# Side-chain swaps in a nanobody against an acidic DUF4219 surface

Carboxylates are costly to take out of water, so a binder that covers them must supply hydrogen bonds or opposite charges. This site, on a DUF4219 domain-containing protein from Mesangiospermae, mixes many such groups with nonpolar side chains across helices and loops. The binder is a 122-residue nanobody. All structures and binding outcomes here are computed, not measured.

Target: MTSKASLNALAPSVFDGINYQVWDVCMEAYLDASDLWEVVSEEYEVPPLSNNPTMAQIKLHNEMRQRKSKAKASLFAVVSSTIFTRIITLKTANEIWNFLKKEYEGNE

Starting nanobody: QVQLVESGGALVQPGGSLRLSCAASGFTSRSGIMRWYRQAPGKEREWVAGIYKYKNAASYEDSVEGRFTISRDDARNTVYLQMNSLKPEDTAVYYCTKYKPGGPPGLGGRYWGQGTQVTVSS

Computed backbone of the complex, before any changes:
């Protein structure tokens, strides 16, 4: 059977510092399909709650906060142990993404 | 080509309304946050409103909350700013922005439109 679900569901191969351009394109597509690219691609600020928020507003706020954590965890899951030690202290997915781009884009 | 085109600016009296549009092209359909900024004469550019792709969540600068509404039409890759109860202090050039990875380094990776002038005076 064709593996349509595997193409849509699977993260790219673990990034080990080689072929950044390929990993970048694949990871961007994965994050976009997971609805997380906007959290990674720029500084992501969850809109603050208003003074008397509705339950729907609270739920949305919490979902957006969880998306920040999920994006960071997704990036941790797709890097080698060596690279993980370099990024473990970065606080956001955006910082991790920018670090990987700065350190590995243009190598070679 | 990446392009942002604002329109809808006009001269209106205090208490009036305007709707601004920003059409984006050359961005991927998955790009998320679109924002409005404004710059009054002699002042720094300030953030006004933003809309996220996730559930069309919106946020506003305090002075416009309740009067301005941001919305988006994903099929046309266009964002709107409905401005009601306009005040003279809303007079500014209004810009829309959108981030693209690999965008202009001197602009924080953001692309900006040319702006549309809104003037509120009696």
């Amino acid at each position: 059977m064709t593996s349509k679900a595997s193409l849509n569901a699977l993260a790219p191969s673990v990034f080990d510092g080689i072929n950044y351009q390929v990993w970048d394109v694949c990871m961007e597509a994965y994050l976009d399909a997971s609805d997380l690219w906007e959290v990674v691609s720029e500084e992501y600020e969850v809109p603050p709650l208003s003074n008397n928020p509705t339950m729907a507003q609270i739920k949305l706020h919490n979902e957006m906060r969880q998306r920040k954590s999920k994006a960071k965890a997704s990036l941790f899951a797709v890097v080698s142990s060596t690279i993980f030690t370099r990024i473990i202290t970065l606080k956001t997915a955006n910082e991790i993404w920018n670090f990987l781009k700065k350190e590995y884009e243009g190598n070679e | 080509q990446v392009q942002l085109v604002e329109s809808g600016g006009a001269l209106v009296q205090p208490g009036g309304s305007l709707r601004l549009s920003c059409a984006a092209s050359g961005f991927t359909s998955r790009s998320g946050i679109m924002r409005w900024y404004r710059q009054a004469p002699g002042k720094e550019r300030e953030w006004v409103a933003g809309i996220y792709k996730y559930k069309n969540a919106a946020s506003y600068e305090d002075s416009v909350e309740g009067r301005f509404t941001i919305s988006r039409d994903d099929a046309r890759n266009t964002v709107y700013l409905q401005m009601n109860s306009l005040k003279p202090e809303d007079t500014a050039v209004y810009y829309c922005t959108k981030y693209k990875p690999g965008g202009p380094p001197g602009l924080g990776g953001r692309y900006w439109g040319q702006g549309t002038q809104v003037t509120v005076s009696s």

Numbering is sequential along each chain, and residues belong to the binder unless assigned to the target.

## Round 1: arginine 30 to methionine, serine 59 to phenylalanine

The predicted verdict on this pair is an improved binder, and both swaps are kept. In CDR2, Phe59 retains serine's contact with target Pro47 and also reaches target Met64, a nonpolar pair suited to an aromatic ring. In CDR1, Met30 gives up arginine's salt bridges to target Glu28 and Asp32, while Thr28, Ser29 and Ser31 pick up hydrogen bonds to those acids.

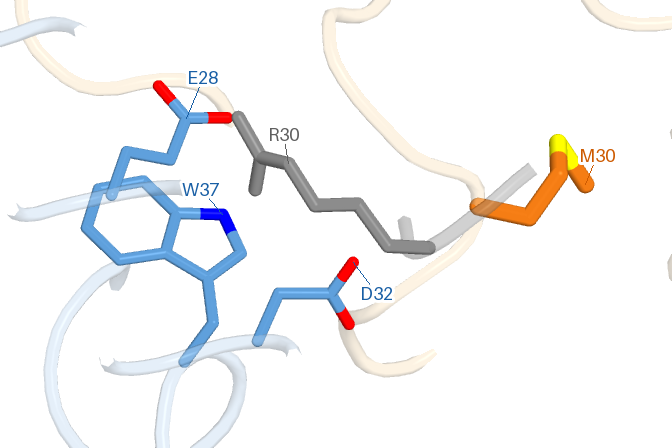
Arginine 30 (gray) to methionine (orange), with target Glu28, Asp32 and Trp37 in blue. Throughout, dashed lines are the polar contacts of just the one model drawn; the text counts only contacts that most of the models share.

## Round 2: isoleucine 33 to alanine, glycine 103 to serine

As modelled, this variant may well bind less tightly than the best design so far. Ala33 trades packing against target Glu38 for a backbone hydrogen bond to target Glu42, while Ser103 in CDR3 only grazes the target. The nanobody shifts, and Thr28 and Ser29 lose their hydrogen bonds.

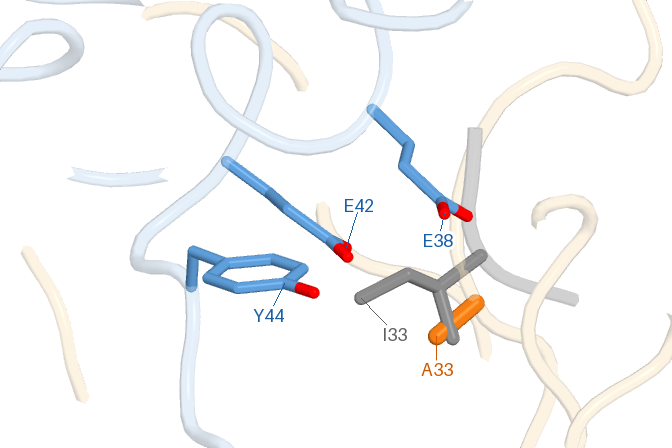
Isoleucine 33 to alanine, with target Glu38, Glu42 and Tyr44.

## Round 3: asparagine 56 to glycine, phenylalanine 59 to serine

The computed effect of these swaps is to weaken binding. Position 56 makes no lasting contact either way, whereas Ser59 no longer reaches target Met64. Lost nonpolar packing is the likelier cause, although glycine could also loosen CDR2.

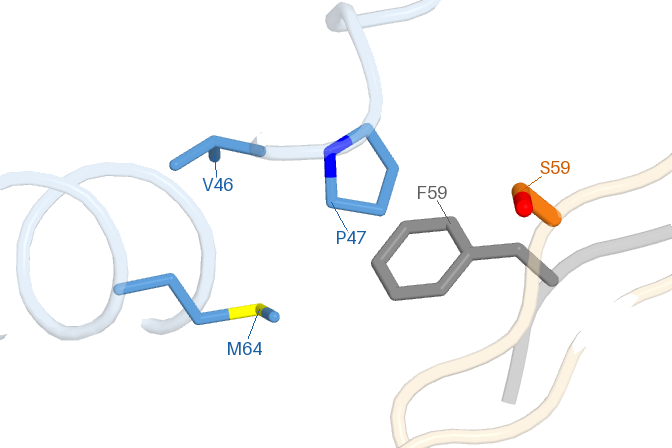
Phenylalanine 59 to serine, with target Val46, Pro47 and Met64.

## Round 4: serine 29 to isoleucine, phenylalanine 59 to serine

With these swaps, predicted binding comes out weaker. Ile29 lacks the hydroxyl that bonded to target Asp32, neighboring CDR1 hydrogen bonds disappear, and Ser59 again loses target Met64. New hydrogen bonds from Ile33 and Arg35 apparently do not compensate.

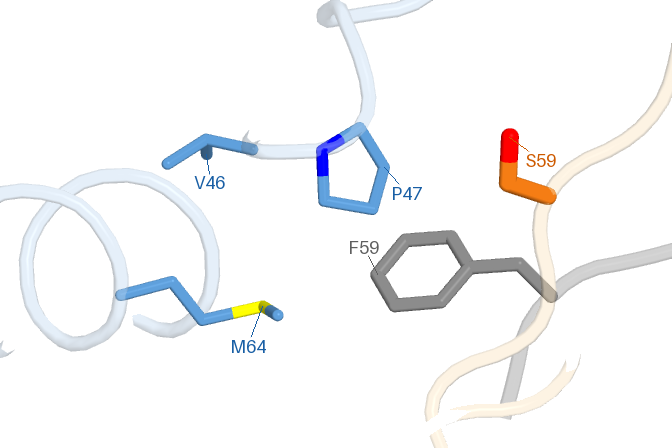
Phenylalanine 59 to serine, beside target Val46, Pro47 and Met64.

## Round 5: isoleucine 33 to valine, tyrosine 52 to arginine

This pair is predicted to reduce affinity sharply. Tyr52 in CDR2 lies against target Glu38, Tyr44, Pro47 and Met64 and hydrogen-bonds to the backbone of target Glu45. The variant cannot be placed reliably. Arginine may be a poor substitute for the ring despite its attractive charge, though the shorter Val33 could contribute.

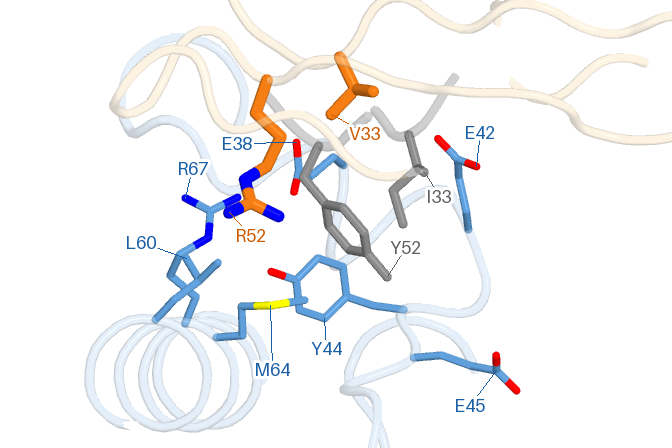
Tyrosine 52 to arginine and isoleucine 33 to valine, with target Glu38, Tyr44 and Met64.

## Round 6: isoleucine 33 to alanine, lysine 55 to glycine

If these swaps are made, binding is expected to be far poorer. Lys55 rests against target Leu60 and forms a salt bridge with target Glu63, and glycine can do neither. Alanine also trims the side chain that meets target Glu38. No dependable complex emerges to show new contacts.

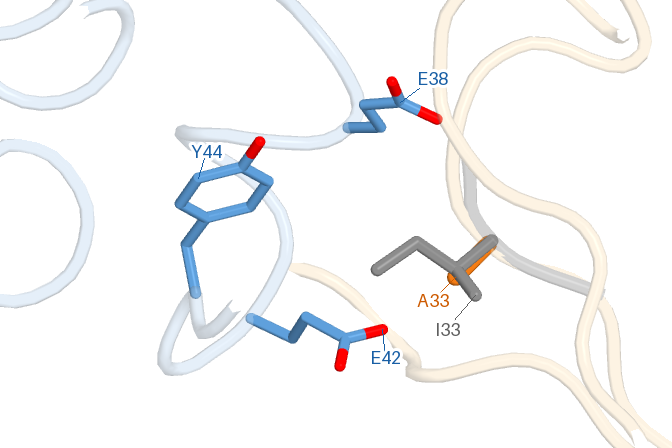
Isoleucine 33 to alanine, overlaid on the earlier pose, with target Glu38, Glu42 and Tyr44.

## Round 7: tyrosine 52 to glutamate, tyrosine 54 to phenylalanine

The computed verdict is a severely impaired binder. Its placement is uncertain, but chemistry suggests two costs. Glu52 replaces a well-packed ring with negative charge near target Glu38, and Phe54 lacks the hydroxyl that can bond to target Glu63.

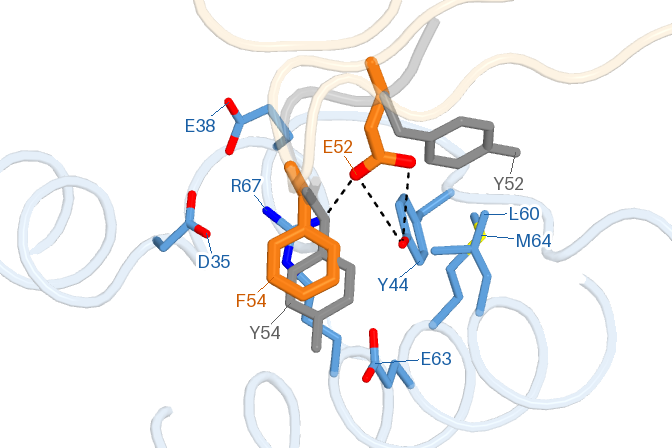
Tyrosine 52 to glutamate and tyrosine 54 to phenylalanine, with target Glu38, Tyr44 and Glu63.

## Round 8: serine 31 to tyrosine, isoleucine 33 to arginine

The prediction is that this variant may well bind less tightly. Arg33 gains a salt bridge to target Glu42, but Arg35 loses its own, so the pairing merely changes hands. Tyr31 still touches target Trp37 but forfeits serine's hydrogen bond to target Asp32, and the Thr28 and Ser29 bonds also go.

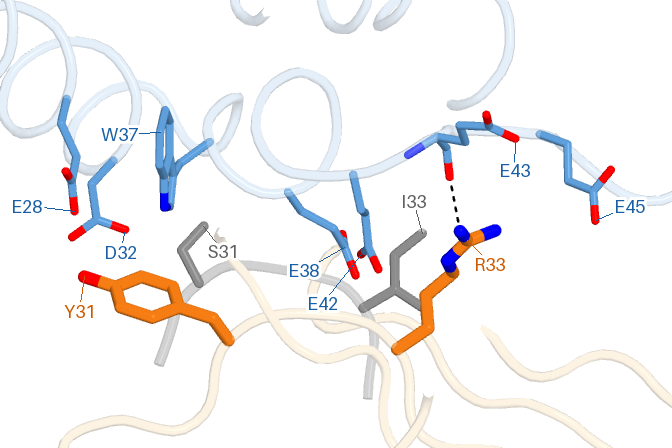
Serine 31 to tyrosine and isoleucine 33 to arginine, with target Asp32, Trp37 and Glu42.

## Round 9: tyrosine 54 to alanine, phenylalanine 59 to leucine

What these swaps do to predicted binding is weaken it greatly. Tyr54 spans target Leu60, Glu63, Met64 and Arg67, a helical face too broad for alanine. Leu59 removes a second ring beside target Met64. Lost packing is a plausible cause, though the variant has no trustworthy bound structure.

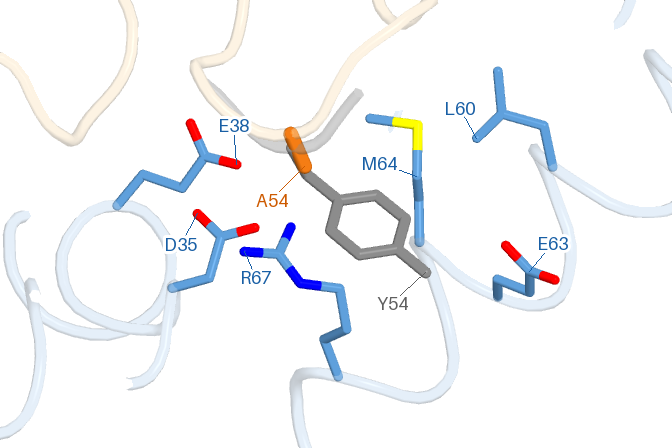
Tyrosine 54 to alanine, overlaid on the earlier pose, with target Leu60, Glu63, Met64 and Arg67.

## Round 10: lysine 53 to isoleucine, glycine 102 to leucine

With this pair, computed binding comes out far weaker. Isoleucine cannot reproduce the salt bridge from Lys53 to target Asp32. Gly102 only brushes target Lys101, but leucine there could restrict CDR3's shape. The variant's position is unresolved, and either swap may be responsible.

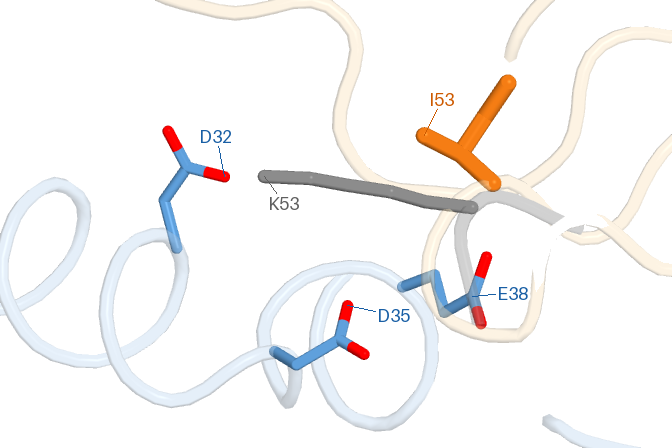
Lysine 53 to isoleucine, overlaid on the earlier pose, with target Asp32, Asp35 and Glu38.

## Round 11: serine 29 to tyrosine, glycine 32 to arginine

Compared with the best design so far, still that of round 1, these swaps are predicted to enhance affinity, and both are kept. Their own contacts do not explain this: Tyr29 loses serine's bond to target Asp32, and Arg32 only skims target Glu42. The nanobody shifts, releasing the Thr28 and Ser31 contacts. Framework Trp47 now meets target Pro47, Ala57 meets target Leu60, and Arg35 bonds to the backbone of target Glu43.

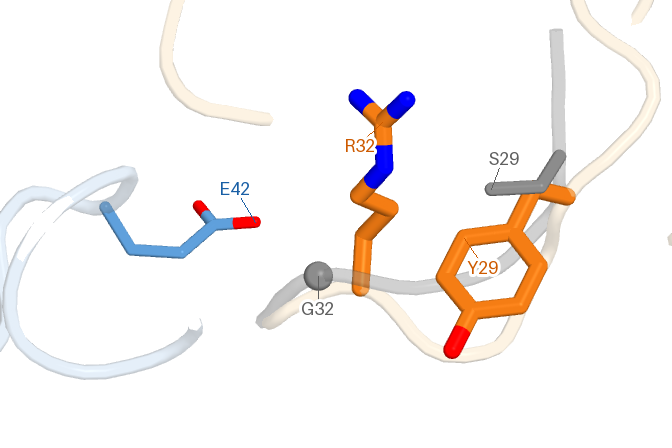
Serine 29 to tyrosine and glycine 32 to arginine, with target Glu42 and the old binder overlaid on the new pose.

## Round 12: arginine 32 to glycine, tyrosine 99 to arginine

If both swaps are made, binding is expected to be much poorer. Tyr99 in CDR3 lies along target Ser41, Glu42 and Glu43 and hydrogen-bonds to target Asn94 and Asn98. Arg99 reaches only the first two and forms no salt bridge. Arg110 also loses its bridge to target Glu43, and gains at Arg35, Tyr52 and Tyr54 seem insufficient.

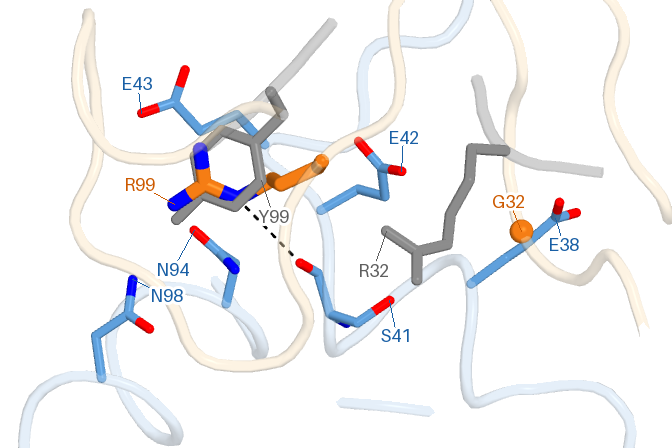
Tyrosine 99 to arginine and arginine 32 to glycine, with target Glu42, Asn94 and Asn98.

## Round 13: isoleucine 33 to methionine, phenylalanine 59 to serine

The modelled verdict is a greatly impaired binder. Met33 touches the same residues as isoleucine, target Glu38, Glu42 and Tyr44. Ser59 loses target Met64, and nearby Trp47 and Ala57 lose packing too, suggesting that the ring supports a wider nonpolar patch.

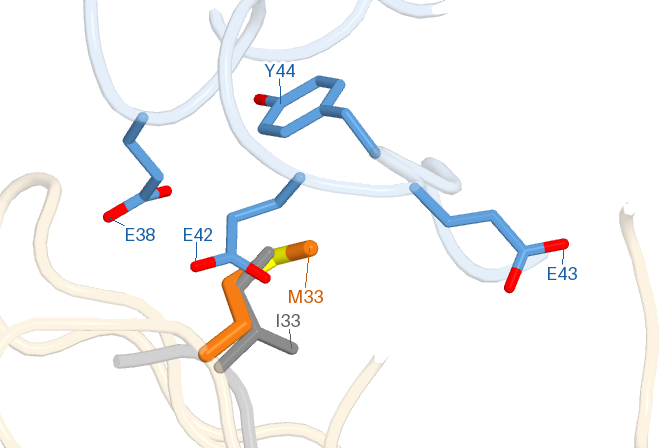
Isoleucine 33 to methionine, with target Glu38, Glu42 and Tyr44.

## Round 14: arginine 32 to glycine, phenylalanine 59 to serine

As computed, this double reversion may well bind less tightly. Ser59 again falls short of target Met64. The nanobody moves, restoring CDR1 contacts with target Asp32 and Trp37 while giving up contacts made by Ile33, Arg35 and Trp47. Arg32 may help set the orientation, but it is not tested alone.

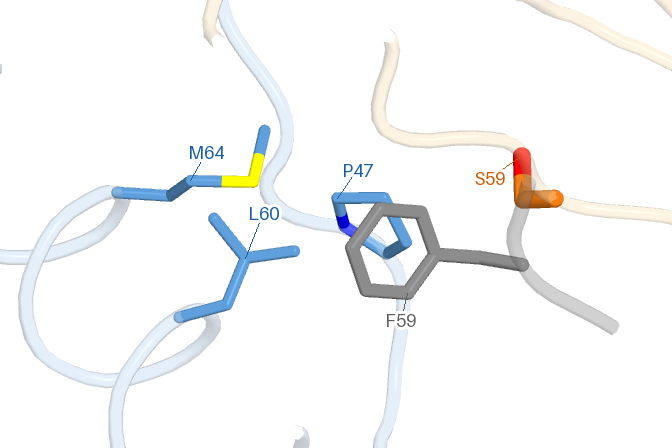
Phenylalanine 59 to serine, with target Pro47, Leu60 and Met64.

## Round 15: tyrosine 52 to serine, lysine 55 to arginine

These swaps are predicted to reduce affinity greatly. No reliable bound arrangement is found. Arg55 preserves the charge that pairs with target Glu63, so suspicion falls more on Ser52, probably too small to span target Tyr44 and Met64 as tyrosine does.

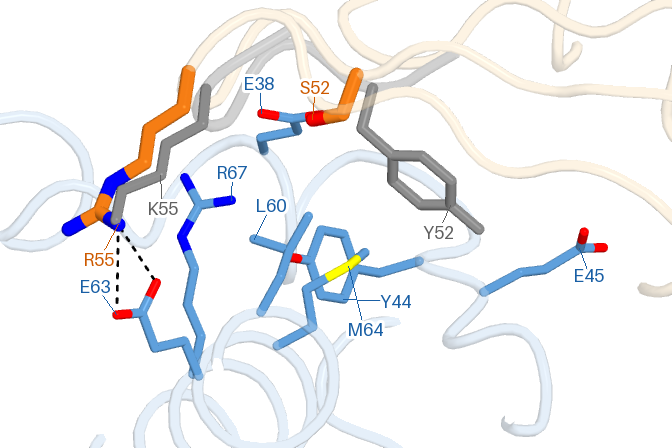
Tyrosine 52 to serine and lysine 55 to arginine, with target Tyr44, Glu63 and Met64.

## Round 16: glycine 103 to serine, leucine 107 to proline

With these CDR3 swaps, predicted binding comes out stronger than for the best design so far, and both are kept. Ser103 retains glycine's backbone hydrogen bond to target Asn98, and position 107 still makes no persistent contact. Pro105 newly settles against target Glu43. Both swaps restrict backbone freedom, so they may steady the loop.

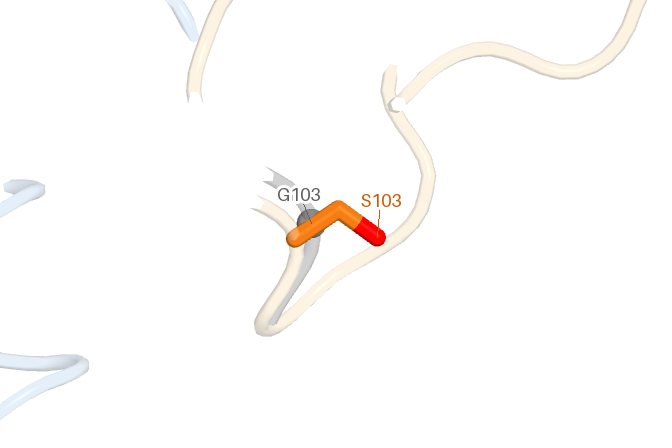
Glycine 103 to serine, with no target residue near enough to draw.

## Round 17: isoleucine 33 to glutamine, tyrosine 99 to glycine

If this pair is introduced, binding is expected to be far poorer. Gln33 gains a hydrogen bond to the backbone of target Glu43 but loses target Tyr44. Gly99 offers only a backbone bond to target Glu42 in place of tyrosine's packing and its bonds to target Asn94 and Asn98.

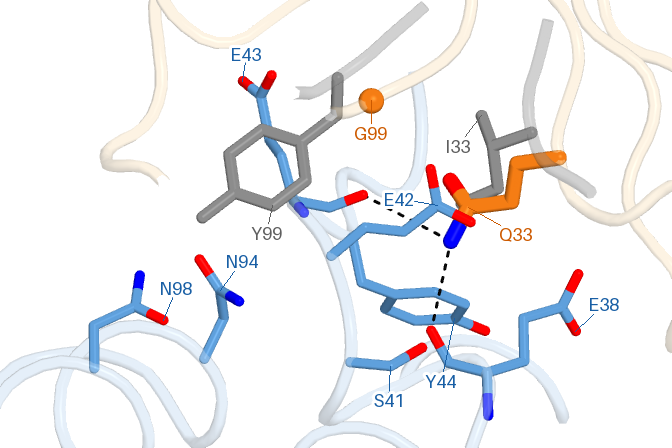
Isoleucine 33 to glutamine and tyrosine 99 to glycine, with target Glu42, Tyr44, Asn94 and Asn98.

## The resulting design

The best design overall comes from round 16 and is predicted, with a confidently modelled interface, to bind far better than the start. It carries Tyr29, Met30, Arg32, Phe59, Ser103 and Pro107.

Final nanobody: QVQLVESGGALVQPGGSLRLSCAASGFTYMSRIMRWYRQAPGKEREWVAGIYKYKNAAFYEDSVEGRFTISRDDARNTVYLQMNSLKPEDTAVYYCTKYKPGSPPGPGGRYWGQGTQVTVSS

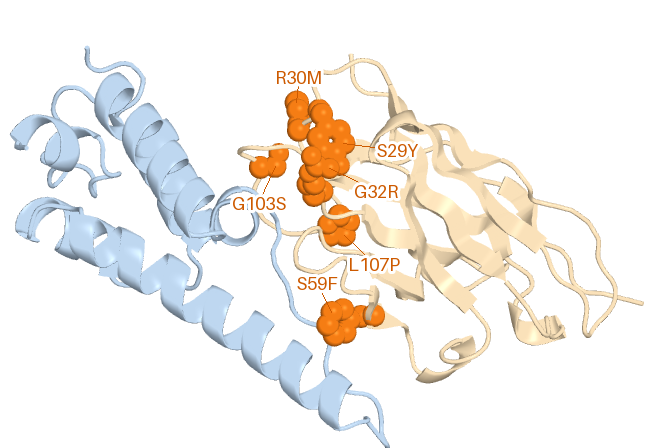
The final complex, with the target pale blue, the binder pale orange and changed side chains as orange spheres.

## What this target wants from a binder

Because swaps come in pairs, single-position preferences are inferences. Despite the site's acidity, the predictions favor an aromatic core: Tyr52, Tyr54 and Phe59 around target Met64, and Tyr99 linking the target's acidic loop to its Asn94 and Asn98. Tyrosine seems apt because it combines packing with hydrogen bonding. Position 33 favors isoleucine, since every variant replacing it fares worse.

Positive charge is favored where it has a partner, as Lys55 has in target Glu63, and Arg35 and Arg110 have in target Glu43. Lys53 appears worth keeping, and a less flexible CDR3 may help, whereas CDR1 contacts with target Glu28 and Asp32 appear expendable. The predictions argue against shrinking the aromatic side chains, placing an acid at position 52, or exchanging Ile33, Tyr52 or Tyr99 for arginine simply to match the target's charge.